# Design review: a minibinder against a YslB family protein

This site on a YslB family protein from Bacillaceae poses a problem of mixed chemistry. A tryptophan and an isoleucine lie on a helical surface among acidic and basic side chains, so a binder has to cover nonpolar atoms while accommodating the charges around them. All structures and outcomes here come from a prediction model, not from measurement, and real binding may differ.

Target sequence: MKSTNETEKVPSEQLTIPAFGYELVRDILIPEILGKETPDILYWAGKHLARKFPLVSTEEIISFFNKAGWGQLSLCKEDKYRAEFELTSPIISKQFDMNKHSCFKLEAGFLAEQYQNQKKMITEATEELVKRGQKIKFLVQWDLKDFVNDLAE

Starting binder sequence: GLTPEERRLRELRRELIAYGISPRFARKAVKRAREVYDDPEEAVELVAEAVRRLEAGEDPDDVEGYILLAFRAESLKKQ

Here is the predicted structure of the unmutated complex.
Amino acid sequence: MKSTNETEKVPSEQLTIPAFGYELVRDILIPEILGKETPDILYWAGKHLARKFPLVSTEEIISFFNKAGWGQLSLCKEDKYRAEFELTSPIISKQFDMNKHSCFKLEAGFLAEQYQNQKKMITEATEELVKRGQKIKFLVQWDLKDFVNDLAE
Amino acid sequence: GLTPEERRLRELRRELIAYGISPRFARKAVKRAREVYDDPEEAVELVAEAVRRLEAGEDPDDVEGYILLAFRAESLKKQ
């Protein structure tokens, strides 16, 4: 008979750091290094992370967000051309309370690349801060009609 | 009319797209190159170098990163 108590007690993947340490790197150091290019580089970096950690389902993406400390991600709806996600966390709530926010292009780029790999279509994502409910909304689109209009050639 | 440099940038934007750079990234990159580099010929040379790297088989994702870091480096020279 195998004891299950020992396996239940120690997933050492649960190491934690103070939120200030995360914020120092994510919200102070990285923008200082990258300057005005921060949003575009973070979007690119999010796509790069997705290529290093390819995921094959929405459930895996949600699990990754939790493991990465990015927060609780929920799929709100998905249709033929787009998916909408919402993201919450204690850090995000603090940001709304302080009226001070991270650049969520990292998470947007990650979602865009994961969906591009799964859908086999060019995919882009945008983020929106939603004060009601203290959440970040992501719109992931693989129908490029709106993006073509934005190109304005 | 377009200047020779503007005409070259439009051609290079199309080449970026032909080699797998997303149309949105290509448009933003050409626009940003014109803003970052005071000399239009330098903007052309940056994008032309990106195209040459794609022609040599470099992964489009790595070339996108190259372009973004070049903009950052140029911006630092102006500080």
């Amino acid at each position: 008979m195998k004891s299950t108590n020992e396996t239940e007690k120690v997933p050492s993947e649960q190491l934690t750091i103070p939120a200030f340490g995360y914020e120092l790197v994510r919200d102070i150091l990285i923008p200082e290094i990258l300057g005005k290019e921060t949003p575009d580089i973070l979007y690119w970096a999010g796509k790069h992370l997705a290529r290093k950690f390819p995921l094959v389902s929405t459930e895996e993406i949600i699990s990754f967000f939790n493991k990465a400390g990015w927060g609780q991600l929920s799929l709100c709806k998905e249709d033929k051309y787009r998916a909408e996600f919402e993201l919450t966390s204690p850090i995000i709530s603090k940001q709304f309370d302080m009226n001070k926010h991270s650049c969520f292009k990292l998470e947007a780029g990650f979602l865009a690349e994961q969906y591009q790999n799964q859908k086999k279509m060019i995919t882009e994502a945008t983020e929106e801060l939603v004060k009601r409910g203290q959440k970040i909304k992501f719109l992931v689109q693989w129908d490029l009609k709106d993006f073509v209009n934005d190109l304005a050639e | 009319g377009l200047t020779p440099e503007e005409r070259r940038l439009r051609e290079l934007r199309r080449e970026l797209i032909a080699y797998g750079i997303s149309p949105r990234f290509a448009r933003k990159a050409v626009k940003r190159a014109r803003e970052v580099y005071d000399d239009p010929e330098e903007a052309v040379e940056l994008v032309a170098e990106a195209v040459r790297r794609l022609e040599a088989g470099e992964d489009p994702d790595d070339v996108e990163g190259y372009i973004l870091l070049a903009f950052r480096a140029e911006s630092l020279k102006k500080q």

The starting binder engages the target through its second helix, which presents R24, R27, K28 and R32, and its fourth, which presents D61, E64, L68, F71 and R72. Each variant is made from, and compared with, the parent sequence, meaning the best design up to that point.

## 1. R13H and G65L

Binder R13, in helix 1, only grazes target E153, and G65, in helix 4, makes marginal contact with target W44. As a variant of the starting sequence, R13H with G65L is predicted to be a stronger binder, and both mutations are carried forward.

H13 has no lasting partner, while L65 rests against W44. Binder L68 gives up its own contact with that ring, and binder R24 gains a hydrogen bond to the backbone of target A125. Covering the tryptophan with leucine is the likelier benefit, although this variant cannot separate the mutations.

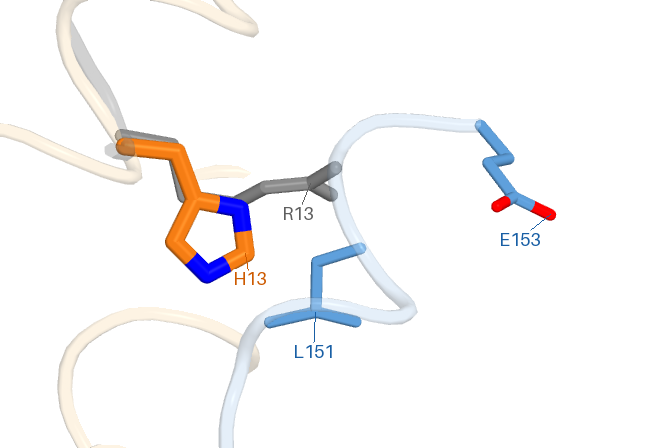
R13H near target L151 and E153, with the old side chain in gray, the new one in orange and target residues in blue. In every panel, a dashed line is a polar contact in that particular model; the text follows the consensus of the predictions, so the two can differ.

## 2. L68D

Binder L68, in helix 4, lies against target D40 and I41. Changing it to aspartate greatly weakens predicted affinity, and the parent sequence stays.

The model can no longer place the binder reliably. A plausible cause is that the mutation strips nonpolar cover from I41 and brings a carboxylate up to the acidic D40.

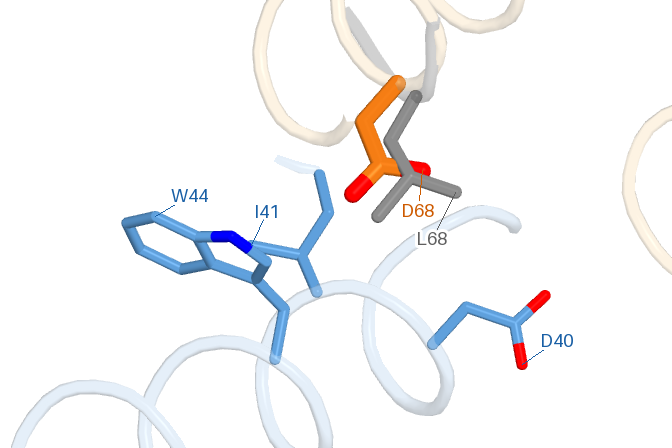
L68D, with the variant laid onto the earlier design's pose beside target D40, I41 and W44.

## 3. R32E

Binder R32, in helix 2, forms a salt bridge with target E37. When binding is modelled for R32E, the result is a loss relative to the parent sequence, which is retained.

E32 now puts a negative charge near E37, probably turning attraction into repulsion. Binder R24 also loses its bonds to target E124 and A125. New contacts from binder D61 to target K47 and from binder L65 to target I41 apparently do not compensate.

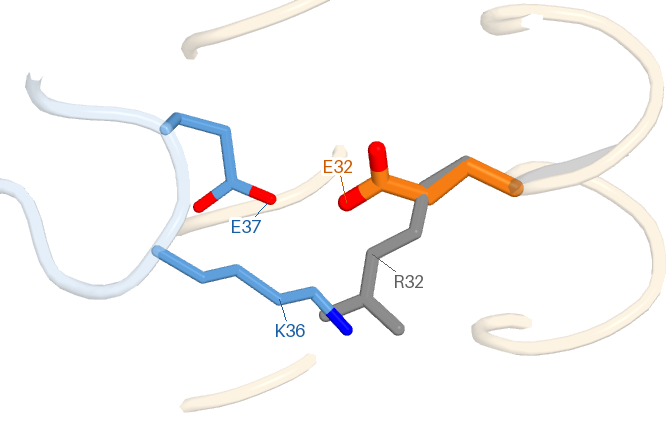
R32E near target K36 and E37, with the old binder laid onto the new pose.

## 4. R24M and L68K

Binder R24, in helix 2, pairs with target E124 and hydrogen-bonds to target Y43 and the A125 backbone, despite the like charge of target K105 nearby. Binder L68 covers target D40 and I41. The variant with R24M and L68K is expected to be a much weaker binder and is set aside.

No dependable arrangement of the complex emerges. Either removing the arginine's polar network or charging position 68 could be responsible.

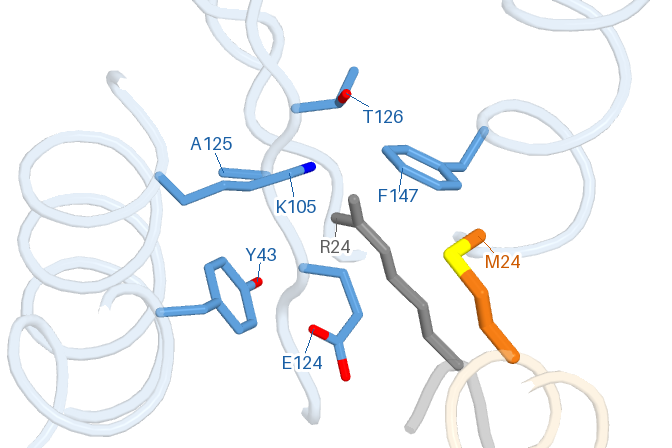
R24M among target Y43, K105, E124, A125, T126 and F147.

## 5. R34L

Binder R34 sits in helix 2 without a consistent partner on the target. R34L improves predicted affinity and joins the parent sequence.

The leucine makes no regular contact either, so the interface does not explain the gain. An effect on the binder's own helix packing is conceivable.

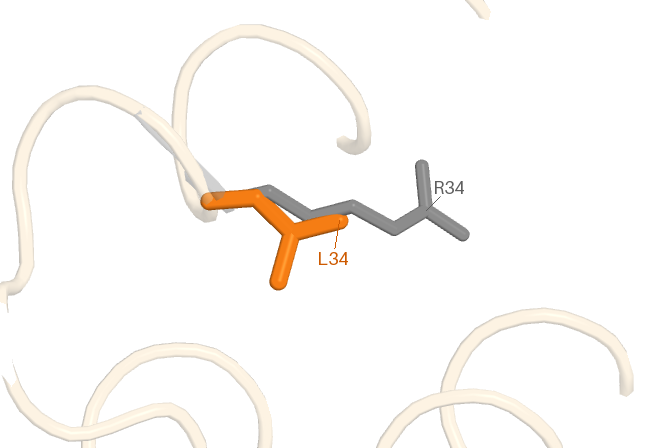
R34L on the binder, with no target residue close enough to be drawn.

## 6. H13R

Binder H13 has no sustained contact with the target, and H13R restores the starting residue in helix 1. Computed binding comes out roughly level with the parent sequence, so H13 stays.

The arginine forms a salt bridge with target E153, binder R14 hydrogen-bonds to that residue's backbone, and binder P23 meets target D150. These contacts at the end of the target chain seem to add little. The neutral reversion also points to G65L as the useful mutation in variant 1.

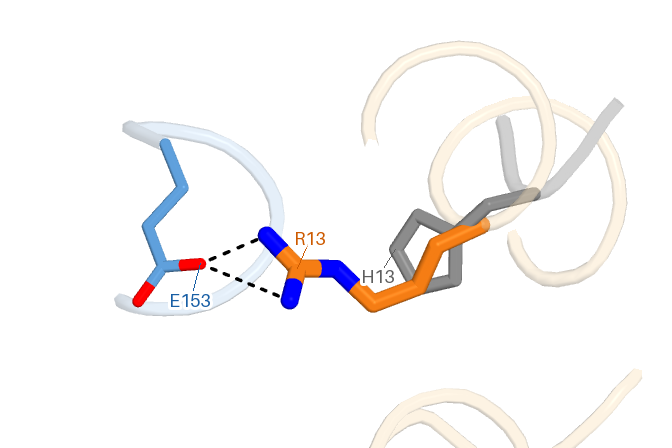
H13R beside target E153.

## 7. I17V

Binder I17, in helix 1, does not regularly touch the target. I17V, which removes a methylene group, is predicted to be about as effective a binder as the parent sequence and is not adopted.

Valine likewise stays out of the interface. The hydrogen bond from binder R24 to target Y43 disappears, suggesting that this bond alone is dispensable.

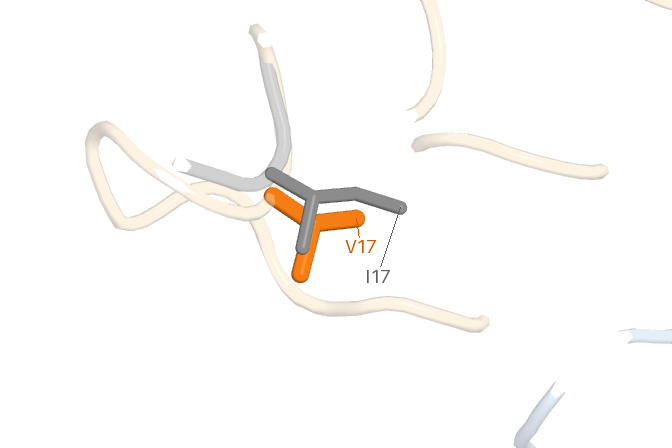
I17V on the binder, with no target residue near enough to show.

## 8. R27I and E64R

Binder R27, in helix 2, brushes target L151, while E64, in helix 4, forms a salt bridge with target K47. Together, R27I and E64R sharply weaken predicted affinity, and neither is kept.

I27 finds no stable partner, and R64 places a positive charge near K47. Binder R24 loses contacts with target Y43 and E124, although binder D59 gains a salt bridge to target R51. The charge reversal is the more obvious suspect, but its effect is not isolated.

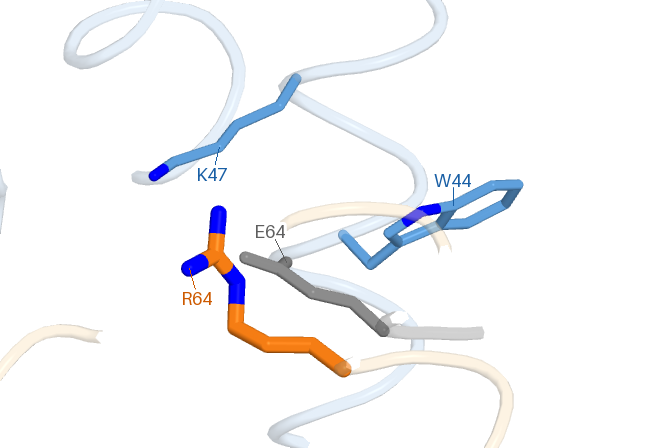
E64R beside target W44 and K47.

## 9. R27F and F71K

Binder R27 has only a light contact with target L151, and F71, in helix 4, leans on target E37. Modelled binding for R27F with F71K shows a large loss relative to the parent sequence, which stands.

F27 settles against L151, but K71 hardly reaches E37 despite their opposite charges. Added contacts elsewhere, including binder R32 with target D40 and binder S75 with E37, do not rescue the variant. Losing the broad ring at 71 may be the cost, though F27 could contribute.

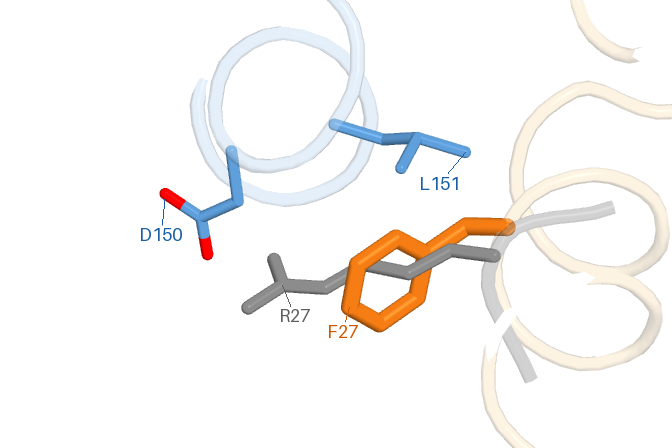
R27F near target D150 and L151.

## 10. L65M

Binder L65, in helix 4, rests on target W44. As a variant of the parent sequence, L65M is a weaker binder in the prediction, so leucine remains.

Methionine reaches target I41 as well as W44, while binder D61 loses its packing against target R51. A branched, less flexible leucine may fit the ring better, or give up less freedom on binding.

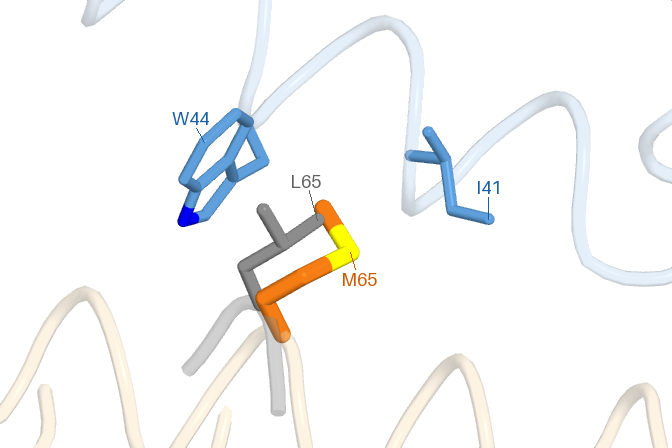
L65M beside target I41 and W44.

## 11. K28E

Binder K28, in helix 2, makes a salt bridge with target D40. K28E severely weakens computed affinity and is dropped.

The glutamate has no lasting target contact, the binder shifts position, and binder R24 loses contacts with target Y43 and E124. The lysine's pairing with D40 probably helps hold helix 2 in register, which an acid cannot do.

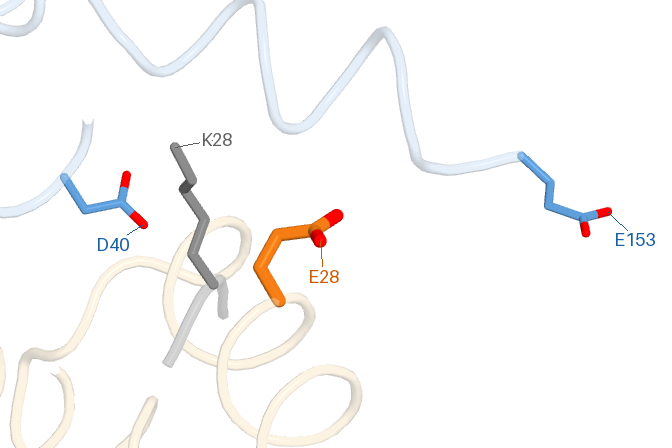
K28E with target D40 and E153.

## 12. D61E

Binder D61, in helix 4, makes a backbone hydrogen bond to target W44 and lies against target R51 in a salt bridge. For D61E, the predicted result is approximate parity in binding, and the parent sequence is unchanged.

Glutamate preserves those interactions, adds packing against target W44 and H48, and hydrogen-bonds to H48. The longer chain's flexibility may offset what its reach provides.

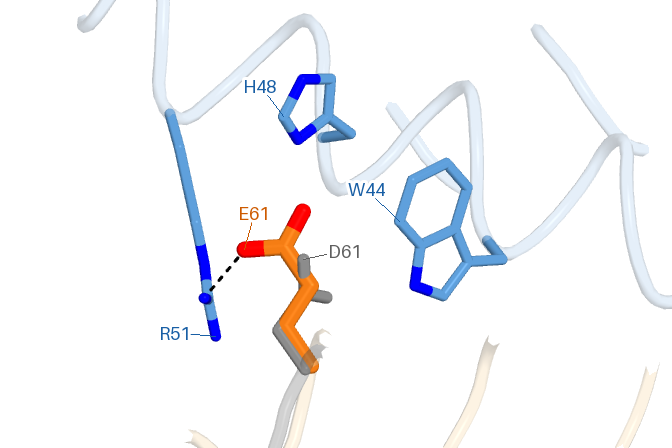
D61E among target W44, H48 and R51.

## 13. D59Y

Binder D59 lies in a loop, just within reach of target R51. D59Y is expected to be a weaker binder than the parent sequence and is not carried forward.

Tyrosine establishes no regular contact. Even a loosely placed aspartate may attract R51, or help stabilize the start of the binder's helix 4.

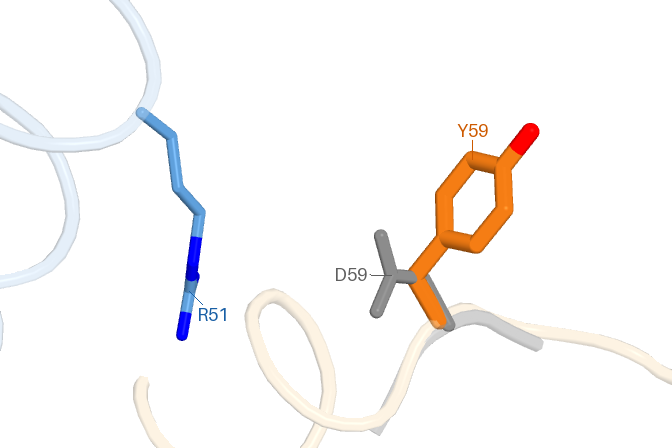
D59Y near target R51.

## 14. Y19R and A73M

Neither binder Y19, in helix 1, nor A73, in helix 4, consistently meets the target. Combining Y19R and A73M weakens predicted affinity, so the parent sequence stays.

Both new residues remain out of contact. Elsewhere, binder R24 loses hydrogen bonds to target Y43 and A125, and binder D61 approaches the like charge of target E113, while binder D59 and D61 gain salt bridges. These indirect changes give no clear explanation and single out neither mutation.

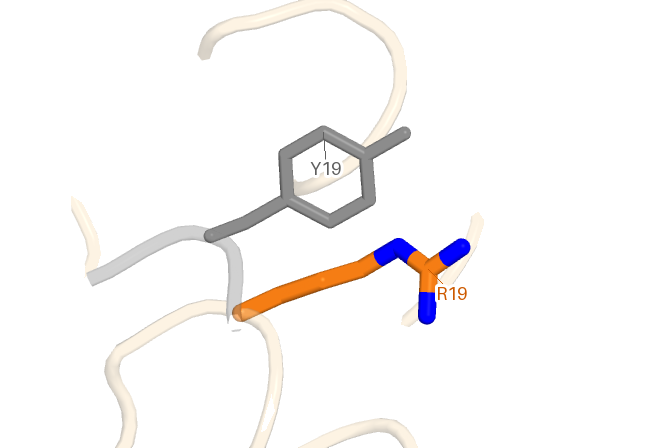
Y19R on the binder, with no target residue within drawing range.

## 15. S22Y and R32Q

Binder S22, in a loop, hydrogen-bonds to target E124, and R32, in helix 2, pairs with target E37. Binding computed for S22Y with R32Q falls below that of the parent sequence, and both mutations are discarded.

Y22 lies against target K47 and Q116 and hydrogen-bonds to target E113 and Q116, whereas Q32 merely skims target D40. The salt bridge to E37 is gone, as is the one from binder R24 to E124. These losses may outweigh the tyrosine's contacts, but the mutations cannot be judged separately.

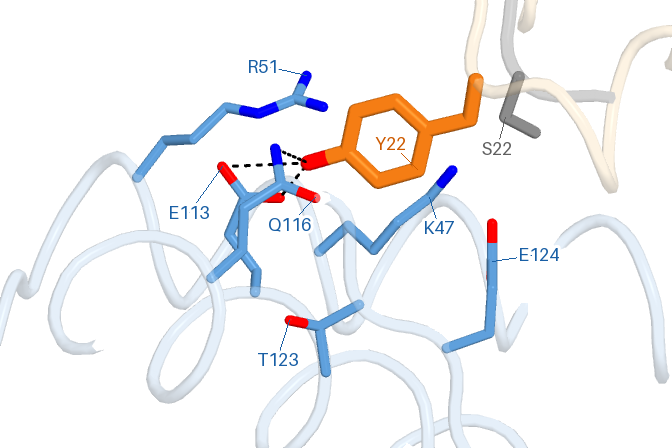
S22Y among target K47, R51, E113, Q116, T123 and E124.

## 16. L65F and L68Y

In helix 4, binder L65 covers target W44, and binder L68 covers target D40 and I41. The variant with L65F and L68Y is predicted to be a far weaker binder, and both leucines stay.

The model finds no trustworthy placement for it. The aromatic rings may be too bulky for this closely fitted surface, though either mutation alone might account for the result.

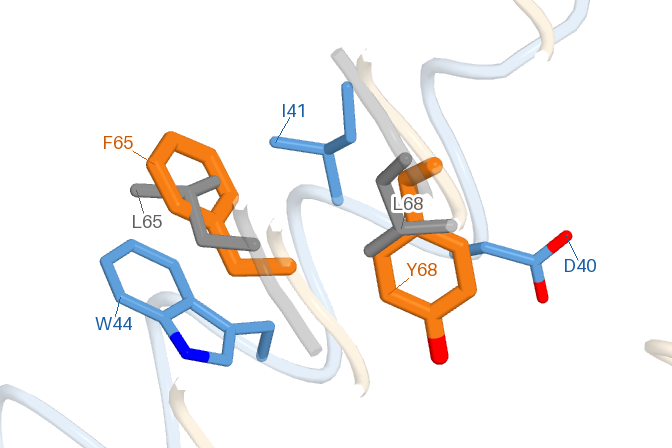
L68Y and L65F with target D40, I41 and W44.

## 17. D61Y

Binder D61 pairs with target R51 and bonds through its backbone to target W44. D61Y improves predicted affinity and enters the parent sequence.

Tyrosine keeps the backbone bond and gives up the salt bridge. It lies against target K47, R51 and E113 and hydrogen-bonds to E113. Since the longer acid in variant 12 brings no gain, the benefit plausibly comes from a rigid ring covering the nonpolar stems of these charged residues while its hydroxyl finds a partner.

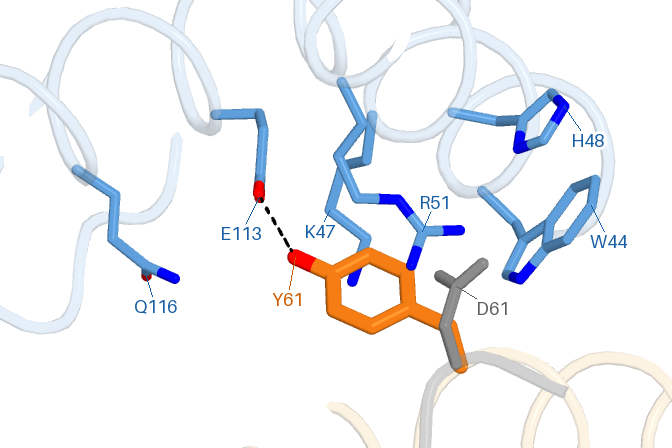
D61Y among target W44, K47, H48, R51, E113 and Q116.

## 18. L68H

Binder L68 sits against target D40 and I41. When binding is modelled for L68H, the result is a large loss relative to the parent sequence, which keeps its leucine.

Histidine touches the same residues, so the contacts alone do not explain the drop. As with the other mutations at 68, a more polar side chain of different shape probably replaces leucine poorly over I41.

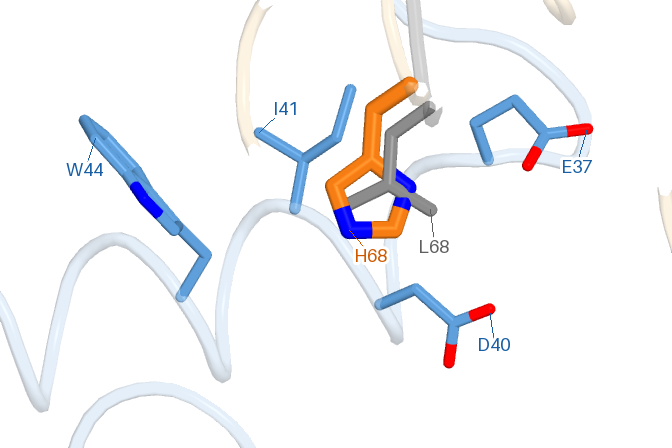
L68H beside target E37, D40, I41 and W44.

## The resulting design

The best design is variant 17, which carries R13H, R34L, D61Y and G65L. It is predicted to bind far better than the starting sequence, and its interface is modelled with confidence.

Final binder sequence: GLTPEERRLRELHRELIAYGISPRFARKAVKRALEVYDDPEEAVELVAEAVRRLEAGEDPYDVELYILLAFRAESLKKQ

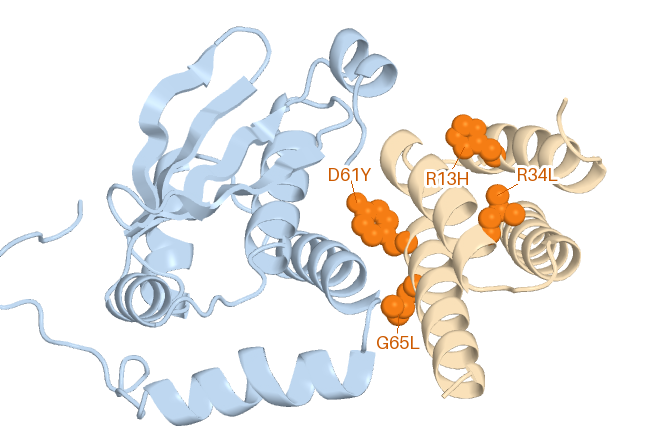
The whole final complex, with the target in pale blue, the binder in pale orange and side chains that differ from the start as orange spheres.

## What this target wants from a binder

The predictions favor a compact aliphatic center on binder helix 4, with leucine at 65 against target W44 and leucine at 68 against target D40 and I41. Beside it, they prefer tyrosine to an acid at 61, where the ring meets target K47, R51 and E113. Farther along, binder F71 rests on target E37, and binder R72 hydrogen-bonds to the target backbone from E32 to L34. F71 is only mutated in a pair and R72 is untested, so their requirements are less certain.

Around that center, the favored design matches charges: binder K28 with target D40, binder R32 with target E37, binder E64 with target K47, and binder D59 with target R51. Binder S22 and R24 add a polar network around target E124. Single mutations support the choices at 28, 32 and 59, whereas evidence for 22, 24 and 64 comes from paired changes. Away from the interface, leucine is favored at binder position 34 for reasons the contacts do not reveal, and positions 13 and 17 tolerate the alternatives tried.

The predictions argue against reversing the matched charges, placing polar or charged side chains at 68, using methionine at 65, or making both central leucines aromatic. They also give no reason to pursue extra contacts for their own sake, since several variants gain contacts with no rise in predicted affinity.